# An antibody Fv against a PilZ domain-containing protein

The starting design is an antibody Fv that sits with both chains against a PilZ domain-containing protein from Alphaproteobacteria. All structures and outcomes here come from computation, not measurement.

Target: MTRLTIRRGGTKRVRATFFADQGAGIARDLSGLALMVIDQSPNIAPPALVILPPATGGQIEVLWTDEQTAPLKGGAGRVWLTLGFENDSGEREVLPTLTFDVE

Starting design: VH: EVQLVQSGAEVKKPGSSVKVSCKASGGTLLNDAVSWVRQAPGQGLEWMGGILPMIDYTNYAQKFQGRVTITADESTSTAYMELSSLRSEDTAVYYCARRNLIFGLKSNSWGQGTLVTVSS VL: NFMLTQPHSVSESPGKTVTISCTRSSGSIGKYSVYWYQQRPGSAPTTVIYRSNRRPSGVPDRFSGSIDSSSNSASLTISGLKTEDEADYYCQSSDTDGYYLVFGGGTKLTVL

Predicted complex (target, then binder):
């Protein structure tokens, strides 16, 4: 399994696709959902987040700028990020935590 | 709280272009969907188009396709709307509005509006 | 695309409750978030409801939003009406893109 990494001083983009039926290749419709940071490591500012148009395509993108990554400390440092979706009823879905080794 | 400050009123001749700016103060537009909405005198709100600065994605209402260009400058946290081939019926107040999706559910905020008058 | 239909005007007495409807012509109203904006004369609009039923900070809890899937409509409900609530109210929703927006025609609320 390829580990996620984030390079200090580098721009980091992560794109993820959500499926309603992964076996059939059917993308999840993200229409009406709010995407948010549920929790994250304190060593970096919150990333920019977007649900990529069209929302029916099931894709999101996460972005840290080079300015945001520049203060990161290398070595055993890690960045972690827990995202979530919230529907109109206020129900939250907490997604698996992403962990990035700082290089 | 991020506030949107728009450029000042303009008087334009038919056939010319206008470019209205919308600056975010106290924050960035990187996490926003920015829309441009106009309101002719005595009329309702009309969506013109919008931009997602993070991915430089634009979408325009069909009525304005080909006459409107929406851009953003991330270094200055400013969005722009340019409307070309102006006609008298383009006289309106032009608003920018943002939706911020970070930290879940932040409301839209609106700029103060920019009056564009098109007259010969 | 689709249209959002609002009544042209509604009126009600101070202290009472008013409901402003917003009916979507095609596509499910519940699939896409609905926003409500208040506009007083001479002023920019302000958001009073986002994501169908949420209130921004500073908006009184007497403002509420709801969705009715059976009539394919959204509603803005204002209870305990005050004279300062007299304004134009617009609903707004989106198409399948999520970023192509449509506004309703607006509703003038008169508080008598």
């Amino acid at each position: 399994m390829t580990r996620l990494t984030i390079r200090r001083g580098g721009t980091k983009r992560v794109r993820a696709t959500f499926f309603a039926d992964q076996g059939a290749g059917i993308a999840r419709d993200l229409s009406g959902l709010a995407l948010m940071v549920i929790d994250q490591s304190p060593n970096i500012a919150p990333p920019a987040l977007v649900i990529l148009p069209p929302a029916t395509g099931g894709q999101i993108e996460v972005l840290w700028t080079d300015e945001q990554t520049a203060p990161l400390k290398g070595g055993a440092g890690r960045v972690w990020l827990t995202l979530g979706f919230e529907n109109d009823s206020g129900e939250r879905e907490v997604l698996p935590t992403l962990t990035f080794d700082v290089e | 709280e991020v506030q949107l400050v728009q450029s000042g009123a303009e008087v334009k001749k038919p056939g010319s272009s206008v470019k209205v700016s919308c600056k975010a103060s106290g924050g960035t537009l990187l996490n926003d969907a920015v829309s441009w909405v106009r309101q002719a005198p005595g009329q309702g709100l009309e969506w013109m188009g919008g931009i997602l600065p993070m991915i430089d994605y634009t979408n325009y209402a069909q009525k304005f396709q080909g006459r409107v260009t929406i851009t953003a400058d991330e270094s200055t946290s400013t969005a722009y709307m340019e409307l070309s081939s102006l006609r008298s019926e383009d006289t309106a107040v032009y608003y920018c509005a943002r939706r911020n999706l970070i930290f879940g559910l932040k409301s839209n905020s609106w700029g103060q509006g920019t009056l564009v008058t098109v007259s010969s | 695309n689709f249209m959002l239909t609002q009544p042209h005007s509604v009126s009600e007495s101070p202290g009472k409750t008013v409901t402003i409807s917003c009916t979507r012509s095609s596509g499910s109203i519940g699939k896409y978030s609905v926003y409500w904006y208040q506009q007083r004369p001479g002023s920019a609009p302000t958001t009073v409801i986002y994501r169908s039923n949420r209130r921004p900070s500073g908006v009184p809890d007497r403002f509420s939003g709801s969705i009715d899937s059976s009539s394919n409509s959204a509603s803005l409900t204002i209870s305990g009406l005050k004279t300062e609530d007299e304004a134009d109210y617009y609903c707004q929703s989106s198409d399948t893109d999520g970023y192509y927006l449509v506004f309703g025609g607006g509703t003038k609320l008169t508080v008598l």

Numbering is sequential along each chain. Heavy-chain CDR-H2 covers a largely hydrophobic surface, target Ala48 to Pro53 and Glu61 to Leu63. Light-chain CDR-L1 and CDR-L2 meet the target's acidic Asp29, Glu86 and Asp88, while CDR-L3 reaches its backbone at Ile51.

## The acidic patch and the hydrophobic strands

The first variant combines light-chain R51V and D97W. Arg51 forms salt bridges with target Glu86 and Asp88, hydrogen-bonds to the backbone of Glu86 and Asn87, and rests against Ala34. Asp97 only grazes target Pro53, Pro54 and Ala55. Compared with the parent sequence, the best design so far, the variant shows a large loss of predicted affinity. No reliable binding pose emerges. Losing arginine's polar network is a plausible cause, though the tryptophan may contribute.

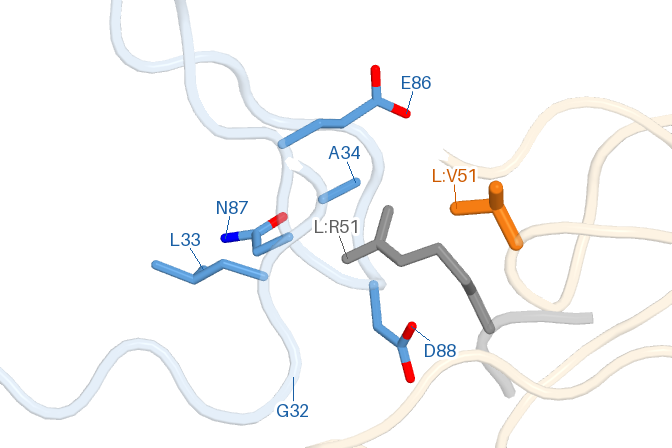
Light-chain R51V near target Ala34, Glu86 and Asp88, with the old side chain gray, the new one orange and target residues blue. In every panel, a dashed line is a polar contact in that particular model; some don't hold up in repeat predictions, and the text doesn't count them.

Heavy-chain L52Y and M54T come next. Leu52 lies against target Pro53; Met54 spans target Ala48 to Val50 and Glu61 to Leu63, and its backbone hydrogen-bonds to Arg13. The pair leaves the Fv a much weaker predicted binder, with no dependable placement. Threonine is probably too short to cover methionine's surface, and tyrosine may crowd the proline.

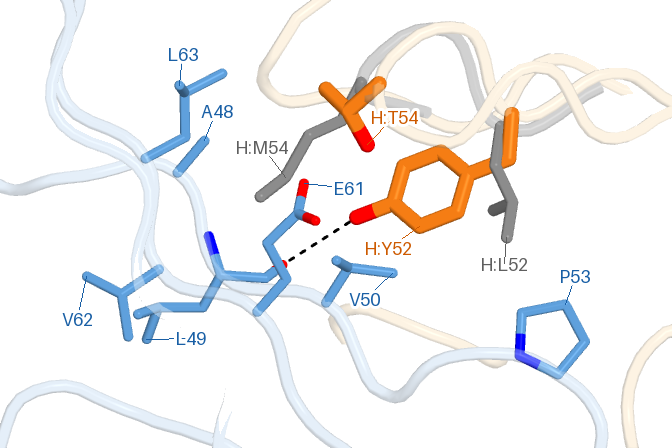
Heavy-chain M54T and L52Y with target Val50, Pro53 and Leu63.

Heavy-chain L30V shortens a residue touching target Leu63, while light-chain R51L replaces the arginine bridging target Glu86 and Asp88. On a quick pass, this seems to hurt modelled binding. Heavy-chain Val30 has no stable contact, and light-chain Leu51 keeps only target Ala34. Leucine apparently supplies arginine's packing without its polar bonds, but either change could carry the cost.

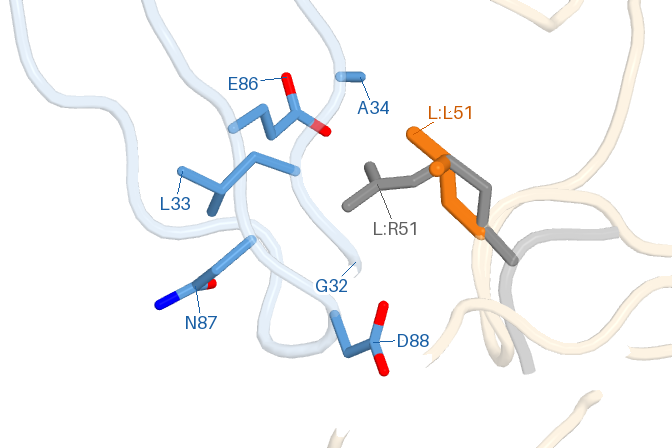
Light-chain R51L beside target Ala34, Glu86 and Asp88.

Heavy-chain L101Y, at a residue brushing target Leu35, accompanies light-chain R51N at the acidic patch. Relative to the parent sequence, predicted binding deteriorates sharply. The tyrosine only skims target Leu35 and Met36, and the asparagine hardly reaches target Gly32 and Glu86 to Asp88. Polarity without arginine's length and charge seems insufficient.

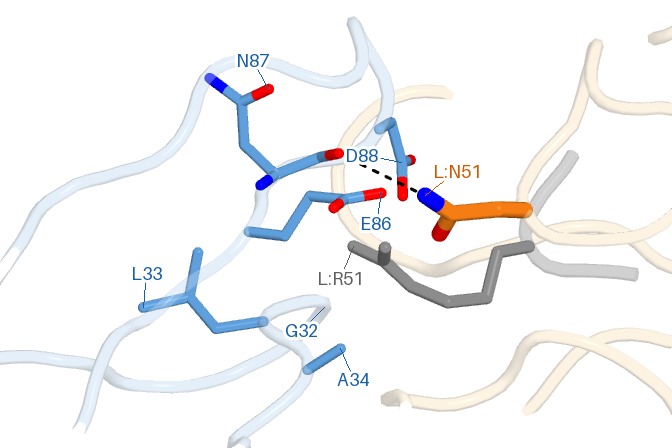
Light-chain R51N with target Gly32, Glu86, Asn87 and Asp88.

## Contacts across both chains

Light-chain K31Y and Y99D go in together. Lys31 pairs with target Asp29 and touches Ser31; Tyr99 hydrogen-bonds to the target's Ile51 backbone and leans on Pro53. I'd call this a heavy loser for predicted binding. The pose is too uncertain to read, but removing a salt bridge and placing a charge by the hydrophobic surface could both hurt.

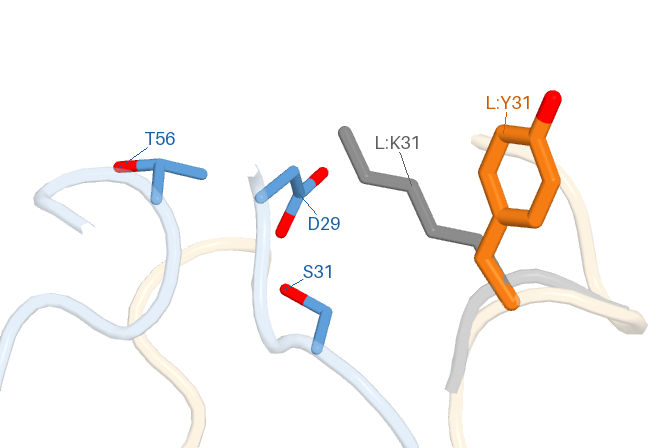
Light-chain K31Y near target Asp29, Ser31 and Thr56.

Heavy-chain I102L and light-chain Y32H alter residues resting on target Leu49 and Ser31, respectively. Against the parent sequence, the variant shows essentially no change in predicted affinity and is not carried forward. The leucine keeps target Leu49 and adds Pro46, while the histidine leaves Ser31 and just brushes Asp88. Light-chain Arg54 gains a hydrogen bond to the target's Asn87 backbone. Small gains and losses may cancel.

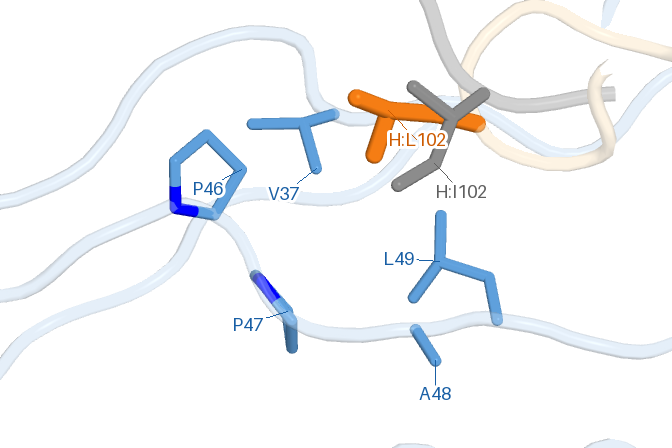
Heavy-chain I102L with target Pro46, Ala48 and Leu49.

Heavy-chain M54K and I55W replace the methionine spanning the target strands and the isoleucine touching target Val50, Leu52 and Pro53. They leave the Fv a far weaker binder in the prediction. The lysine retains packing only with target Leu63 and sits near the positive Arg13. The tryptophan contacts target Val50 and Leu52 and hydrogen-bonds to Glu61, but heavy-chain Leu30 loses target Leu63. Repulsion and lost packing likely outweigh the new bond.

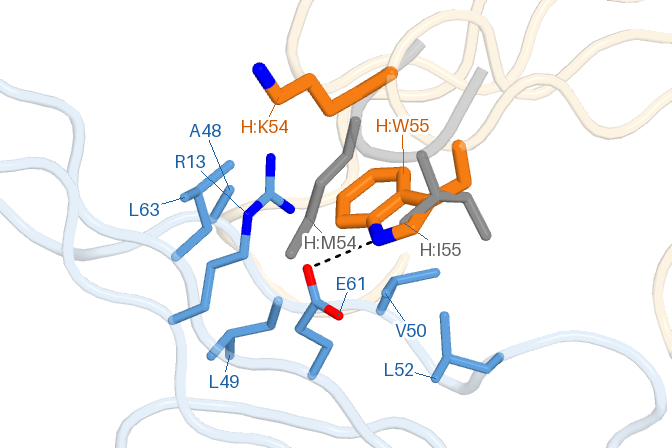
Heavy-chain M54K and I55W among target Arg13, Val50, Glu61 and Leu63.

## Around the target's prolines

Light-chain G30D and D97Y change peripheral residues: Gly30 grazes target Asp88, and Asp97 skims target Pro53 to Ala55. At a glance, the pair seems to hurt computed binding. The tyrosine now lies against target Pro54, and the new aspartate stays at the fringe of target Asp88. Bringing two acids together may be the cost, though these contacts do not settle it.

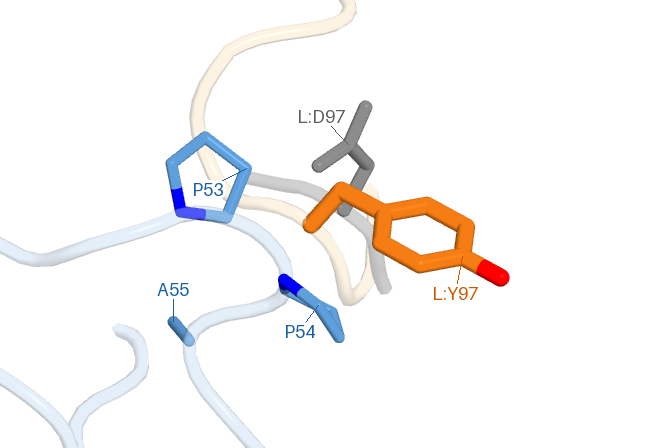
Light-chain D97Y beside target Pro53, Pro54 and Ala55.

Heavy-chain I55E replaces the contact with target Val50, Leu52 and Pro53, alongside light-chain D97F at the edge of the prolines. Expected binding deteriorates steeply from the parent sequence, and no convincing pose is found. A carboxylate probably suits this nonpolar patch poorly, although its effect is not isolated.

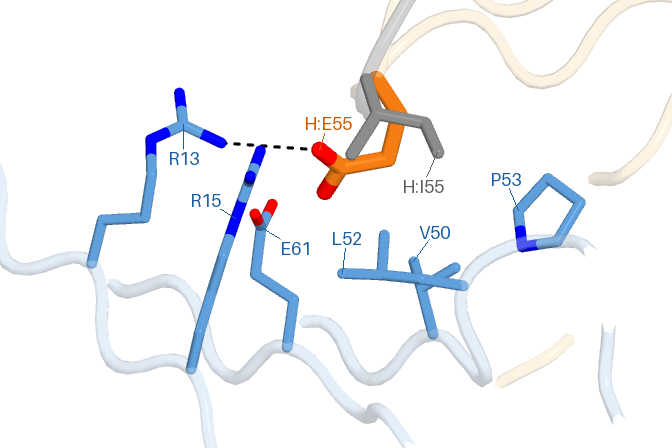
Heavy-chain I55E with target Arg13, Val50, Leu52 and Pro53.

Heavy-chain L52N alters the leucine on target Pro53, and light-chain D97T the aspartate lightly touching target Pro53 to Ala55. I'd call this a loser for modelled binding by a wide margin. The Fv's position is uncertain. Asparagine may be too polar a partner for the proline ring.

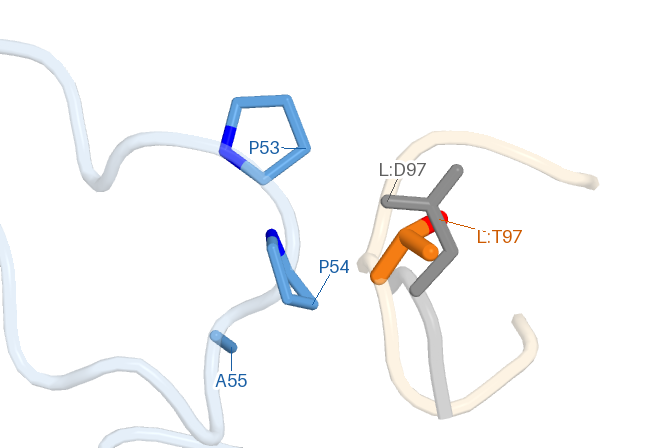
Light-chain D97T near target Pro53, Pro54 and Ala55.

Heavy-chain L52F and light-chain G30I enlarge the leucine against target Pro53 and the glycine near target Asp88. Compared with the parent sequence, predicted affinity drops greatly, with no trustworthy pose. Phenylalanine is nonpolar too, so shape may matter at heavy-chain position 52; alternatively, the light-chain loop may need glycine's flexibility.

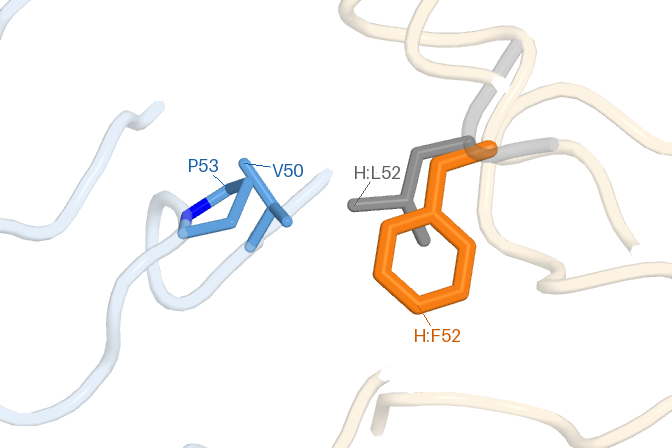
Heavy-chain L52F beside target Val50 and Pro53.

## CDR-H2 and CDR-L2

Heavy-chain M54W replaces the methionine lying across the target strands, and light-chain R54S removes a salt-bridge partner of target Glu86. Together they leave a much weaker predicted binder that cannot be placed reliably. A rigid indole may not fit where flexible methionine does, and serine cannot supply the charge.

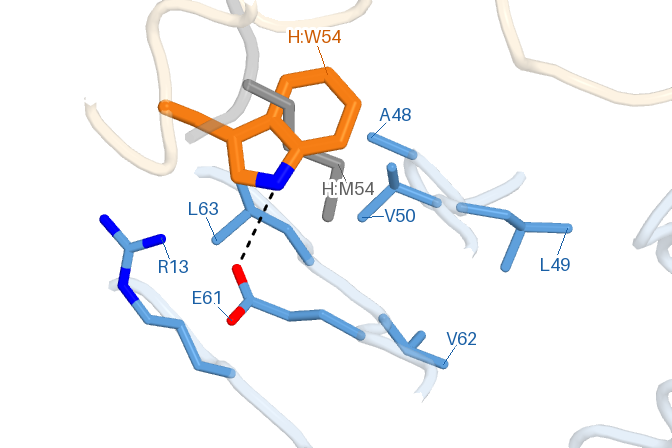
Heavy-chain M54W among target Arg13, Val50, Glu61 and Leu63.

## The CDR3 loops and their neighbours

The next variant carries heavy-chain L105R and light-chain D97N. Leu105 has no consistent target contact, and Asp97 only brushes target Pro53 to Ala55. On a quick pass, the pair seems to help predicted binding, and it becomes the parent sequence. Light-chain Asn97 and Thr96 both form backbone-to-backbone hydrogen bonds with target Ala55, and the threonine also meets target Thr56. The arginine has no steady partner here. A neutral amide may let CDR-L3 settle closer, but neither change is tested alone.

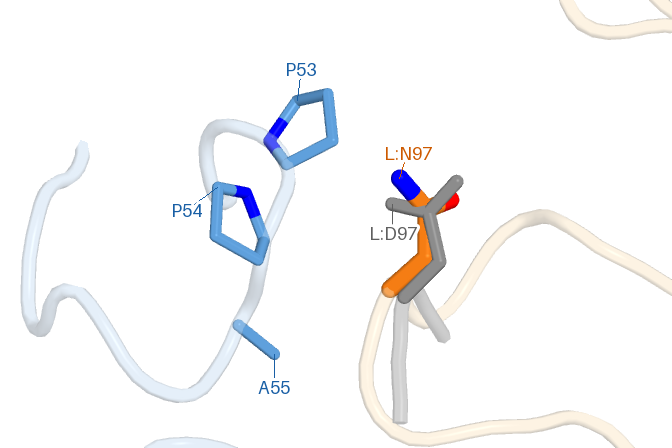
Light-chain D97N with target Pro53, Pro54 and Ala55.

Heavy-chain F103N and light-chain T96S follow. In this parent, Phe103 rests on target Ala34, Met36 and Glu86, while Thr96 holds target Ala55 and Thr56. Predicted binding improves, and both changes are kept. The asparagine makes no lasting contact, the serine keeps only the backbone bond, and heavy-chain Ile102 gains target Ala48. With packing lost at both changed sites, the contacts do not readily explain the gain.

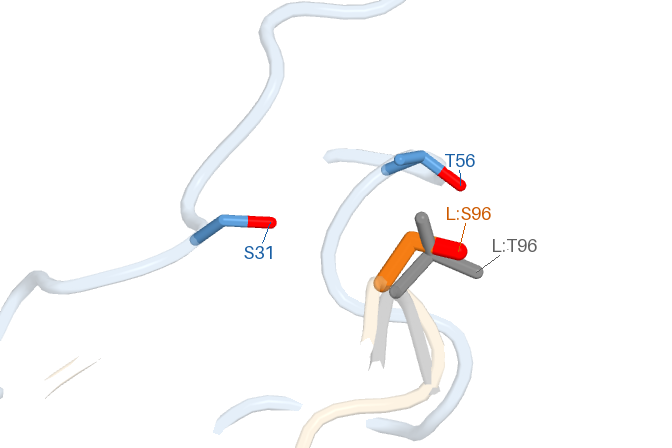
Light-chain T96S near target Ser31 and Thr56.

Light-chain R51W and R54H replace arginines that both form salt bridges with target Glu86 and hydrogen-bond to nearby backbone; Arg51 also pairs with target Asp88. I'd call this a major loser for predicted binding. The tryptophan spreads over target Gly32 to Ala34, Asn87 and Asp88, while the histidine scarcely reaches Asp88. Heavy-chain Ile102 and light-chain Ser52 lose packing on target Ala48 and Asp88, respectively, and heavy-chain Arg105 is no longer near the like-charged target Arg92. Aromatic bulk apparently cannot replace charge pairing.

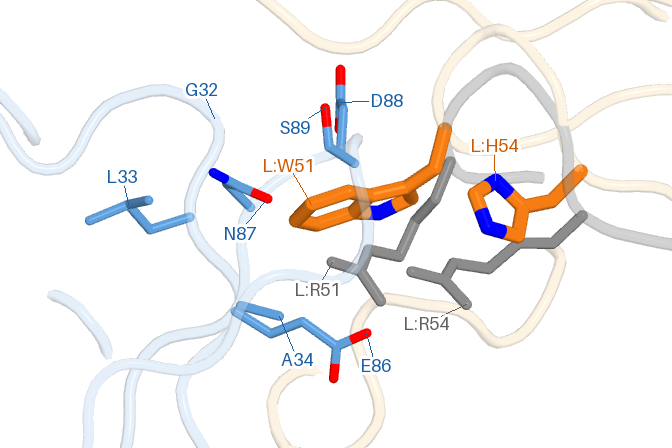
Light-chain R51W and R54H with target Ala34, Glu86, Asn87 and Asp88.

Heavy-chain D32S and G104P change an aspartate without stable target contact and a glycine grazing target Ala34 and Met36. Compared with the parent sequence, the variant gains predicted affinity, and both changes are kept. The proline sits against target Ala34 and Met36, while light-chain Arg51 and Tyr99 add packing on target Asp88 and Ile51, respectively. The ring may fill space and stiffen CDR-H3, though removing the aspartate could also help.

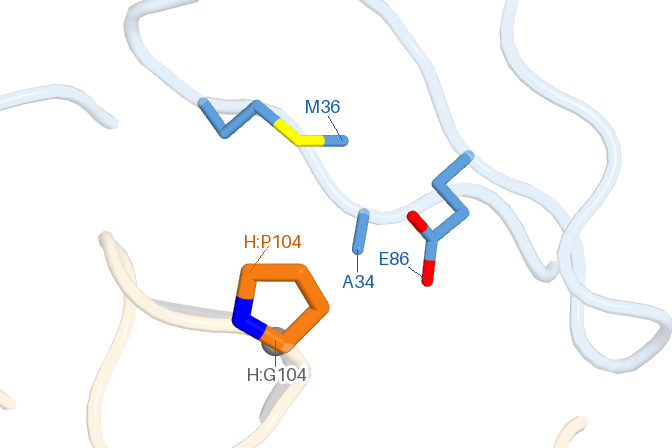
Heavy-chain G104P beside target Ala34, Met36 and Glu86.

## The whole interface

The best design carries heavy-chain D32S, F103N, G104P and L105R with light-chain T96S and D97N. It is predicted to bind far better than the start, with a confidently modelled interface. Heavy-chain Arg105 now forms a salt bridge with target Glu86, though it lies near target Arg92.

Final design: VH: EVQLVQSGAEVKKPGSSVKVSCKASGGTLLNSAVSWVRQAPGQGLEWMGGILPMIDYTNYAQKFQGRVTITADESTSTAYMELSSLRSEDTAVYYCARRNLINPRKSNSWGQGTLVTVSS VL: NFMLTQPHSVSESPGKTVTISCTRSSGSIGKYSVYWYQQRPGSAPTTVIYRSNRRPSGVPDRFSGSIDSSSNSASLTISGLKTEDEADYYCQSSDSNGYYLVFGGGTKLTVL

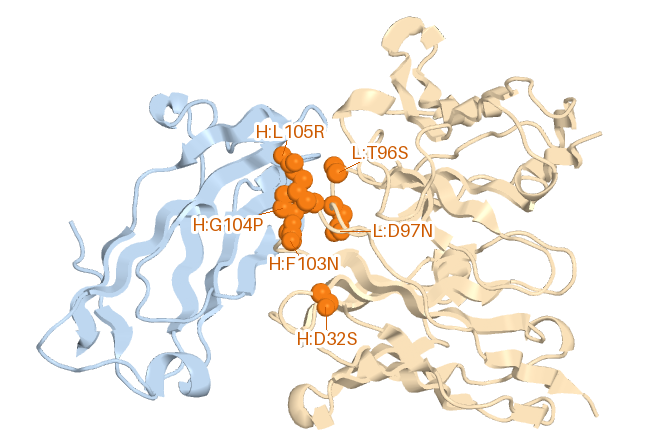
The final complex, with the target pale blue, the binder pale orange and side chains that differ from the start as orange spheres.

Every variant pairs two changes, so preferences at single positions are inferences. At the target's acidic residues, the predictions favor long, positive side chains: light-chain Arg51 and Arg54 at the Glu86 and Asp88 patch, and light-chain Lys31 at Asp29. On its hydrophobic strands and Pro53, they favor nonpolar, nonaromatic heavy-chain Leu30, Leu52, Met54 and Ile55, with light-chain Tyr99 alongside. At the edges, they favor small, neutral light-chain Ser96 and Asn97 along the target's Ala55 backbone, and compact heavy-chain Pro104 against target Ala34 and Met36.

They disfavor trading the CDR-L2 arginines for uncharged residues, putting charged, polar or aromatic side chains at heavy-chain positions 52, 54 and 55, and possibly adding an acid beside target Asp88.